Researcher: The target is the phosphate-specific transport system accessory protein PhoU homolog from Aquifex aeolicus.

Target sequence: MKLFKELEETKEQVIKMAKLVQEAIDKATEALNKQNVELAEEVIKGDDTIDLLEVDIERRCIRMIALYQPEAGDLRMIMGIYKIVSDLERMGDEAENIAERAILLAEEPPLKPYVNINFMSEIVKEMVNDSVISFIQQDTLLAKKVIEKDDTVDELYHQLERELMTYVLEDPRNIKRAMHLSFVARHYERIADHAENVAEAAIYLSEGEIVKHQHIKEKGE

Starting minibinder: HDYSGSFIGQIFMEFMSELPKADSRAQLENFLKLARALKDALQEIMDDESGDYYEEIGLSEDEVQDIYDRVDEKEKIIEELLQ

Here is the predicted structure of the unmutated complex.
Amino acid sequence: MKLFKELEETKEQVIKMAKLVQEAIDKATEALNKQNVELAEEVIKGDDTIDLLEVDIERRCIRMIALYQPEAGDLRMIMGIYKIVSDLERMGDEAENIAERAILLAEEPPLKPYVNINFMSEIVKEMVNDSVISFIQQDTLLAKKVIEKDDTVDELYHQLERELMTYVLEDPRNIKRAMHLSFVARHYERIADHAENVAEAAIYLSEGEIVKHQHIKEKGE
Amino acid sequence: HDYSGSFIGQIFMEFMSELPKADSRAQLENFLKLARALKDALQEIMDDESGDYYEEIGLSEDEVQDIYDRVDEKEKIIEELLQ
Repeated sequence: MKLFKELEETKEQVIKMAKLVQEAIDKATEALNKQNVELAEEVIKGDDTIDLLEVDIERRCIRMIALYQPEAGDLRMIMGIYKIVSDLERMGDEAENIAERAILLAEEPPLKPYVNINFMSEIVKEMVNDSVISFIQQDTLLAKKVIEKDDTVDELYHQLERELMTYVLEDPRNIKRAMHLSFVARHYERIADHAENVAEAAIYLSEGEIVKHQHIKEKGE
Repeated sequence: HDYSGSFIGQIFMEFMSELPKADSRAQLENFLKLARALKDALQEIMDDESGDYYEEIGLSEDEVQDIYDRVDEKEKIIEELLQ
């Protein structure tokens, strides 16, 4: 009973952390679009909250293991939480990196409309949300959809790079803004990669339960 | 070396591929602008004290230096042709 309550509270903190990551992505994208240096600085400062929540969740995981010596299913969930909060923290770092680029890019007029970047941002926010839900609820169908969306982010990233190359070839003065925009797109792609890792952890957790039941069944047969 | 896996590398490969096809002064002047812009971008990467730009661009320090040196060589050739 105490383990169950503490595990449920820890899952709630993971969901809170995912929401903070999504908010950081949203604000970083807005700062980029509006060239809003003050909003970008807010995102950079806010990363400390995500870092502290990672530490708190890690401590909760260690305490649950030490106090309750959980059995295999609960242990796998706790170890999975411990792993995925690292991915969530790294997503926060990438959102911070996007905000840092927004400050640099605000020094000059936008090179182009950011349609592909904005589409990447919306997909990535969905992937962050859905990856965590898929892990918490062990929803492997949702997890597989997150993994499929990663291909779309990869395609958008490469499409943007081709467009940026065209701008540079037409006017080489565009090269530095184009380079920094390619870094922004790479940061979104890295967030998607981390969300894919969380979704893969959800599948691995579910497969661990399936393989365990199959192994027991085979021995009984 | 095939540098097409990175943004800067793709621009470099295009520059090296298309420069020999230039057959007008206007085309050479455009390639000179591109060579100078490439060197400025590569210099920003090399000047980044954190070293993070190498990972972000997907090129090693040696690869960045190789691209810089090869573009610098071509820049000098283009300058001579325009004199």

Modeller: All structures and binding effects here are computed, and would take experiments to confirm.

Researcher: What do I8M and N30W do together? Binder Ile8 rests on target Met179, while Asn30 grazes target Pro172.

Modeller: The calculation is indifferent, so the starting design remains our template. Met8 adds target Ile175, and Trp30 lies against target Leu169 and Pro172, but the extra contact brings no net gain.

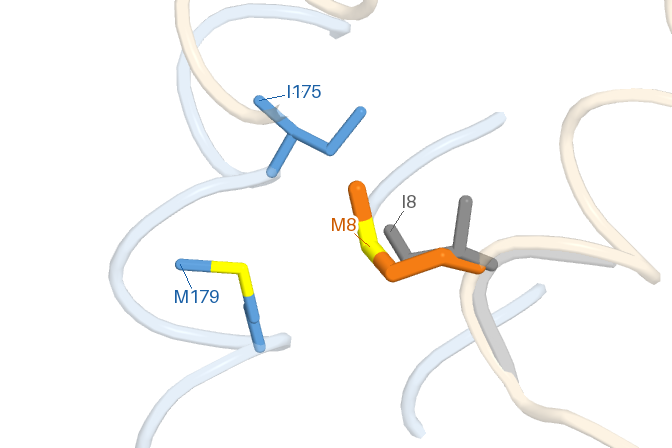
I8M near Ile175 and Met179, with the old side chain gray, the new one orange and target residues blue. The close-ups each come from a single predicted structure, whose polar contacts are dashed; the discussion ignores those that don't recur across predictions.

Researcher: And K33T with E55K? Binder Lys33 leans on target Pro172, and Glu55 just reaches target Arg190.

Modeller: This variant is disfavored. Both new residues keep those neighbours, but Lys55 puts a positive charge near the arginine, a possible source of repulsion.

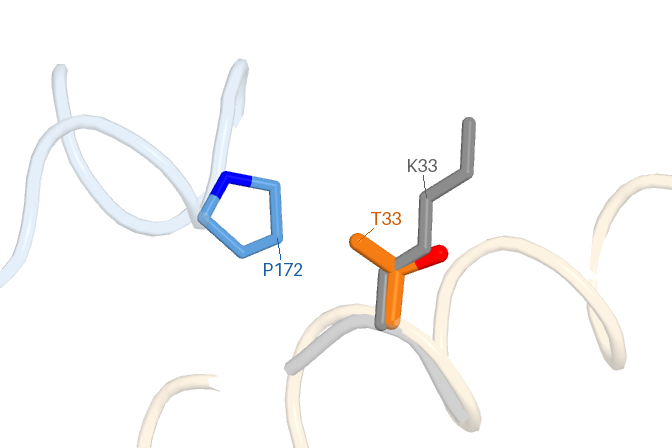
K33T beside target Pro172.

Researcher: What about I11Y with K33V? Binder Ile11 sits among target Met165, Val168 and Ile175, with Lys33 against Pro172.

Modeller: The calculation strongly disfavors it and finds no reliable binding arrangement. Tyrosine may be too large and polar for that hydrophobic patch, though Val33 could contribute.

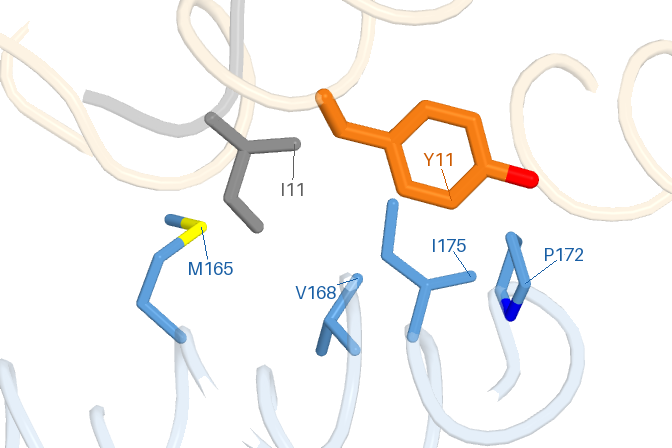
I11Y with target Met165, Val168, Pro172 and Ile175.

Researcher: Binder Ala37, on helix 2, touches target Pro172 and Ile175. How does A37M fare?

Modeller: It is disfavored. Met37 keeps only Pro172, and binder Glu44 and Tyr53 lose their hydrogen bonds to target His180 and Arg101. Methionine may shift how the binder sits.

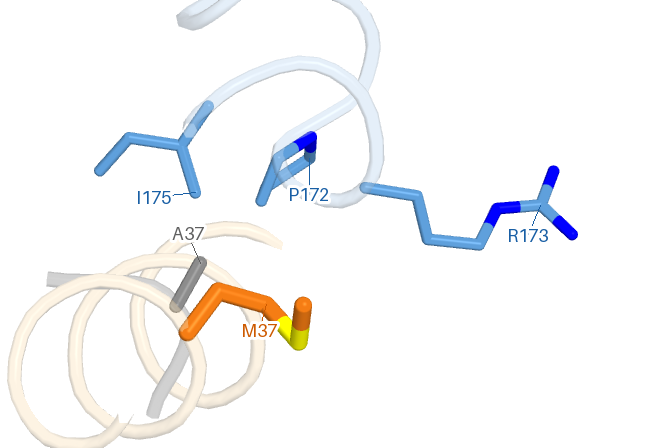
A37M near target Pro172, Arg173 and Ile175.

Researcher: Take E44T with E56V. Binder Glu44 hydrogen-bonds to target His180, while Glu56 forms a salt bridge with target Arg101 and touches Phe183 and His187.

Modeller: The pair is disfavored. Thr44 bonds to target Lys176 instead, and Val56 meets target Phe183 and Arg186. Losing the original polar contacts may hurt, but neither swap can be singled out.

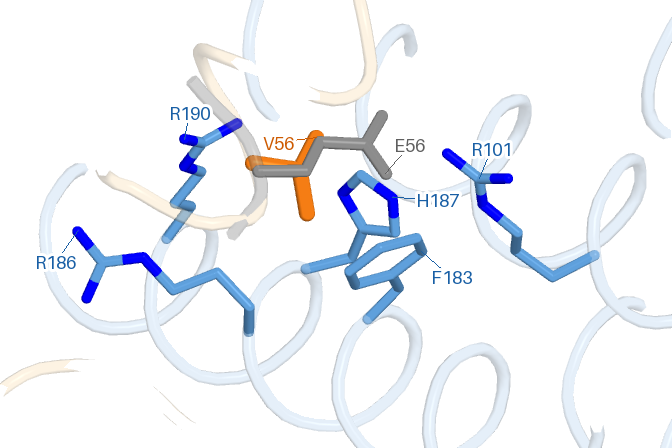
E56V among target Arg101, Phe183, Arg186, His187 and Arg190.

Researcher: And A37Y with E44Y, replacing the alanine against target Pro172 and Ile175 and the glutamate bonded to His180?

Modeller: That comes out even. Tyr37 contacts target Pro172 and Arg173, while Tyr44 keeps the His180 bond and adds Lys176 and Met179. Binder Ile11 and Leu38 leave target Ile175, perhaps cancelling the gains.

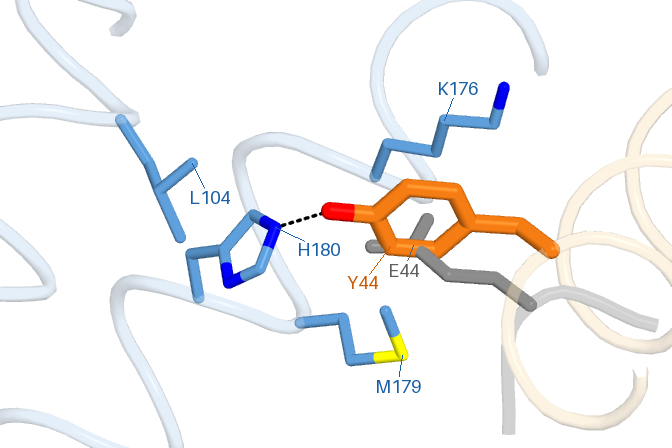
E44Y with target Leu104, Lys176, Met179 and His180.

Researcher: What does K33T do alone, where the lysine meets target Pro172?

Modeller: It is neither favored nor disfavored. Thr33 still touches the proline, so the long lysine seems dispensable. That points to E55K as the likely liability in the earlier pair.

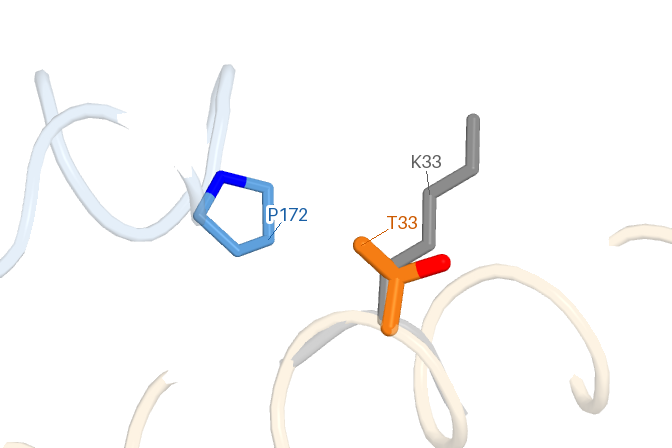
The single swap K33T at target Pro172.

Researcher: Consider Q10A with A37S. Binder Gln10 brushes target Glu161 and Met165, and Ala37 contacts Pro172 and Ile175.

Modeller: The calculation shows no real preference. Ala10 still brushes Met165, while Ser37 keeps both contacts and hydrogen-bonds to the Pro172 backbone. That bond may only repay the cost of taking the hydroxyl out of water.

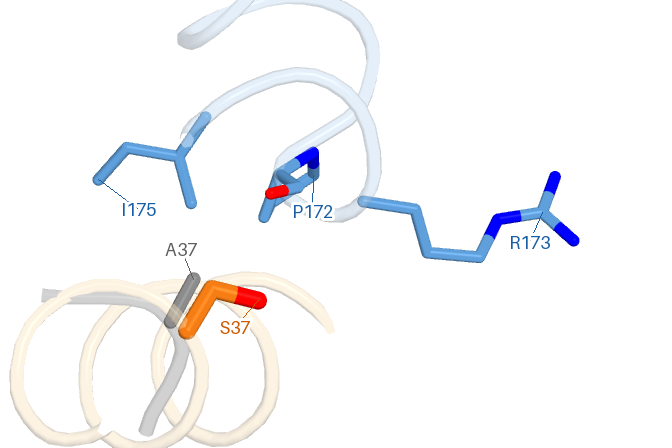
A37S beside target Pro172, Arg173 and Ile175.

Researcher: On helix 3, binder Tyr53 lies against target Arg101, His180 and Phe183, hydrogen-bonding to the arginine. What about Y53E?

Modeller: It is roughly neutral, leaving the template unchanged. Glu53 gives up the ring's packing but forms a salt bridge with Arg101, which plausibly compensates.

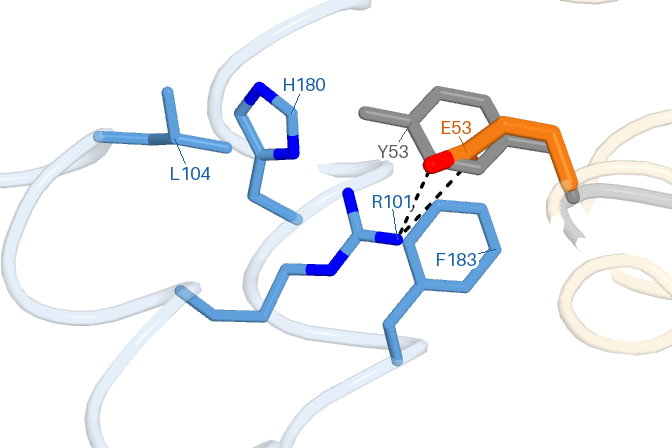
Y53E with target Arg101, Leu104, His180 and Phe183.

Researcher: How about K33T with L34F? Both original binder residues touch target Pro172.

Modeller: The calculation favors this variant, and it becomes the template. Thr33 moves to target Arg173, and Phe34 spans Pro172 and Ile175, while binder Ala37, Leu38 and Ala41 ease away from Ile175. Since K33T alone is neutral, the gain probably comes from the aromatic ring covering that nonpolar surface.

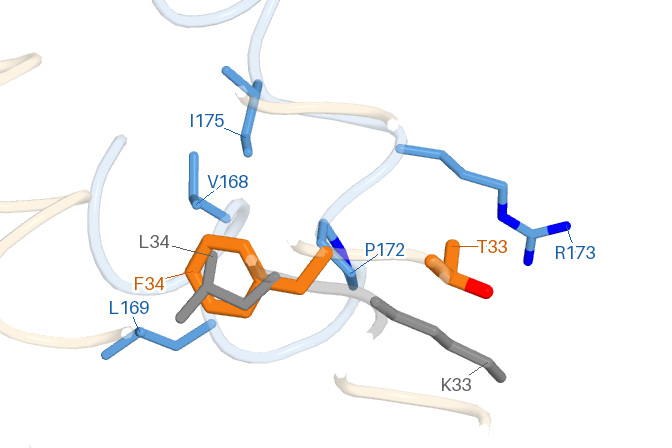
L34F and K33T with target Val168, Leu169, Pro172, Arg173 and Ile175.

Researcher: Binder Ala41 now sits against target Met179. What happens with A41W?

Modeller: It is heavily disfavored, with no dependable placement on the target. Alanine probably lets helix 2 approach closely, leaving no room for an indole ring.

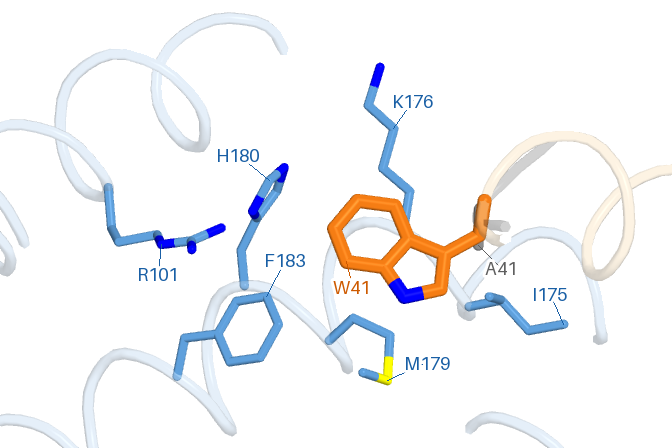
A41W among target Arg101, Ile175, Lys176, Met179, His180 and Phe183.

Researcher: And F7W with I11H, on helix 1? Binder Phe7 contacts target Glu161, Leu164, Met165, Ala178, Met179 and Ser182, while Ile11 meets Met165, Val168 and Ile175.

Modeller: The calculation disfavors them by a wide margin and yields no trustworthy complex. Tryptophan may overfill the pocket, and histidine brings polarity to a greasy surface. Either could be responsible.

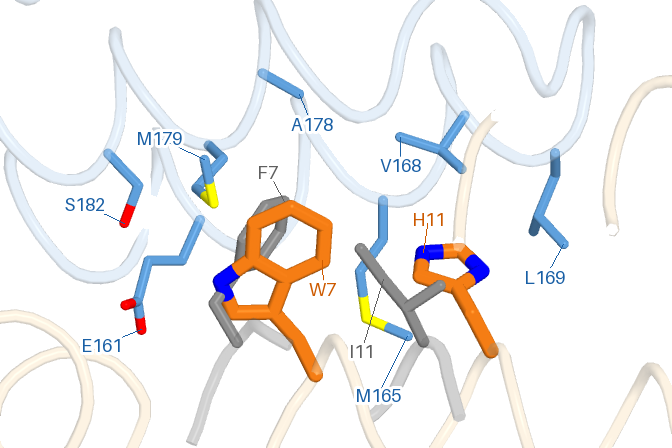
F7W and I11H with target Glu161, Met165, Val168, Leu169, Ala178, Met179 and Ser182.

Researcher: Binder Leu38 only skims target Ile175. What does L38V do?

Modeller: It is strongly disfavored. Val38 still skims Ile175, but binder Phe34 trades that residue for target Leu169, and Thr33 loses target Arg173. These shifts hardly explain so large a penalty. Perhaps the shorter valine, a poorer helix former, supports helix 2 less well.

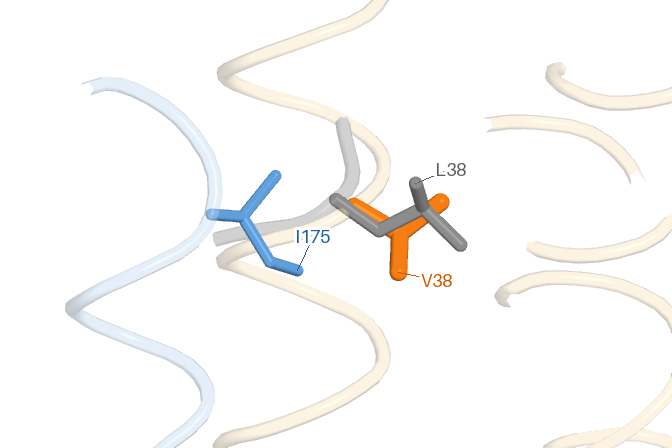
L38V near target Ile175.

Researcher: What about E56L? In this template, binder Glu56 touches target Phe183 and His187, hydrogen-bonding to the histidine.

Modeller: This swap is favored and joins the template. Leu56 loses the bond, keeps both neighbours and adds target Arg186. A nonpolar side chain probably suits the phenylalanine ring and the arginine's carbon stem. The earlier valine misses His187, so reach may matter, though that variant also carries E44T.

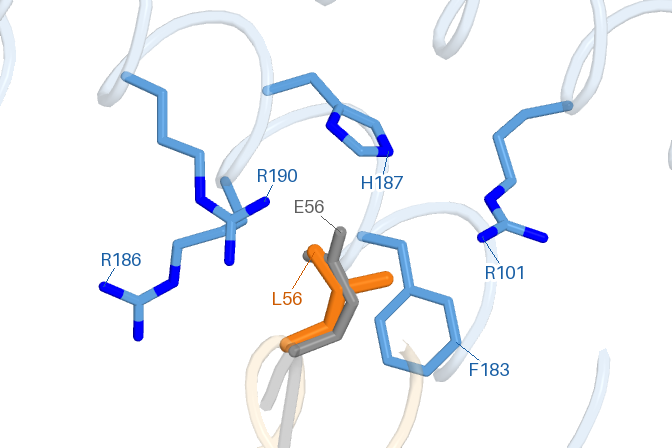
E56L among target Arg101, Phe183, Arg186, His187 and Arg190.

Researcher: And F7H alone, in the pocket that includes target Leu164, Met165 and Ala178?

Modeller: The calculation sharply disfavors it and cannot place the binder with confidence. Histidine keeps a ring but is smaller and more polar, suggesting that this pocket needs hydrophobic bulk.

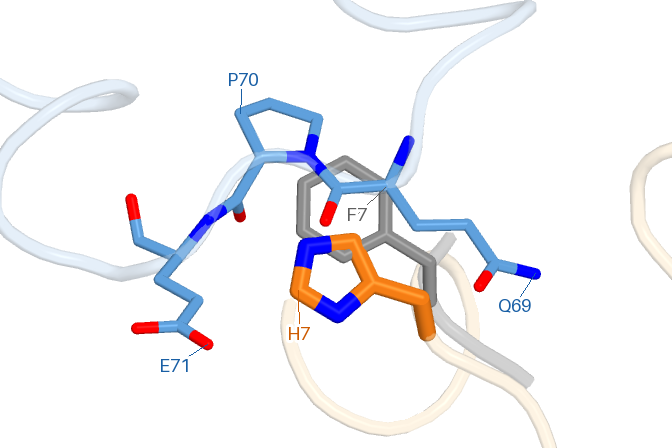
F7H with the old binder laid onto the new pose, near target Gln69, Pro70 and Glu71.

Researcher: Take S50D with E55D. Binder Ser50 lies in a loop without lasting target contact, and Glu55 now pairs with target Arg190.

Modeller: It is about even, so the template stays. Asp50 finds no steady partner, and Asp55 retains the salt bridge. Charge seems to matter more than length at position 55.

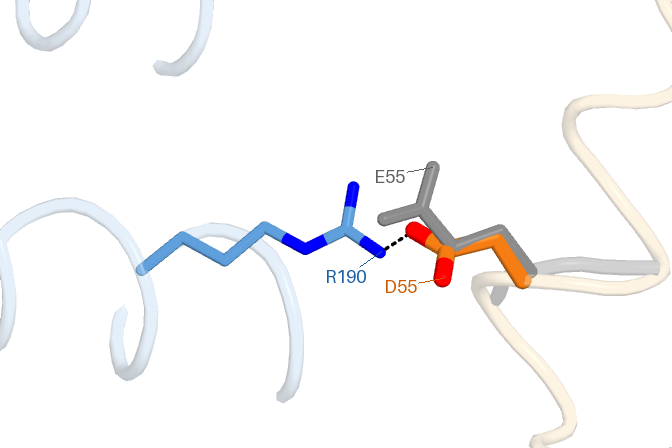
E55D beside target Arg190.

Researcher: How do N30Y and D52E fare? Binder Asn30 grazes target Pro172, and Asp52 has no consistent target partner.

Modeller: They are slightly favored, and both enter the template. Tyr30 rests on Pro172 and hydrogen-bonds to the backbone of target Leu169, while Glu52 just reaches target Asn97, Arg101 and His187. The bond, which the earlier Trp30 lacks, may help, but the two swaps' effects are not separated.

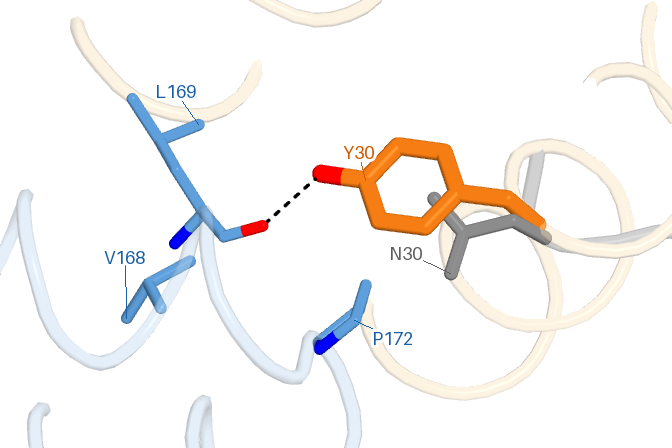
N30Y with target Val168, Leu169 and Pro172.

Researcher: Binder Ile45 lies against target Met179. What about I45M?

Modeller: The calculation rates them alike, and isoleucine stays. Met45 keeps the same contact, so either hydrophobic side chain appears adequate.

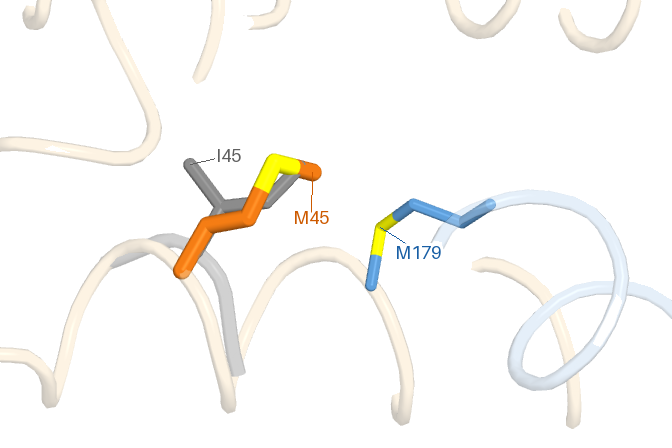
I45M beside target Met179.

Researcher: Which design comes out best overall?

Modeller: The one carrying N30Y, K33T, L34F, D52E and E56L. It is strongly favored over the start, with a confidently predicted interface.

Its sequence: HDYSGSFIGQIFMEFMSELPKADSRAQLEYFLTFARALKDALQEIMDDESGEYYELIGLSEDEVQDIYDRVDEKEKIIEELLQ

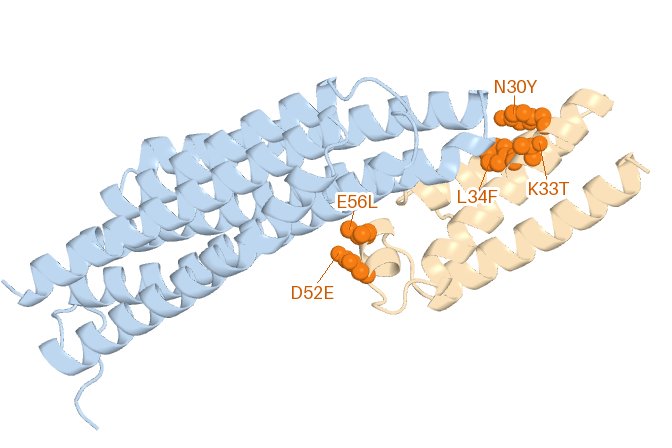
The final complex, with the target pale blue, the binder pale orange and side chains that differ from the start as orange spheres.

Researcher: What does this target want from a binder?

Modeller: The predictions favor well-fitted hydrophobic side chains on all three binder helices. Phe7 and Ile11 cover the target patch around Met165, Phe34 covers Pro172 and Ile175, and Leu56 lies against Phe183. They also favor keeping binder Ala41 small and retaining Leu38, despite its faint contact.

Around that core, the preferred design has binder Tyr30 bonding to the target backbone, Glu44 to His180 and Tyr53 to Arg101, although these positions tolerate alternatives. The predictions argue against histidine at binder position 7, tryptophan at 41, valine at 38 and methionine at 37. Less certainly, because the swaps come in pairs, they discourage tryptophan at 7, polar rings at 11 and a positive charge facing target Arg190.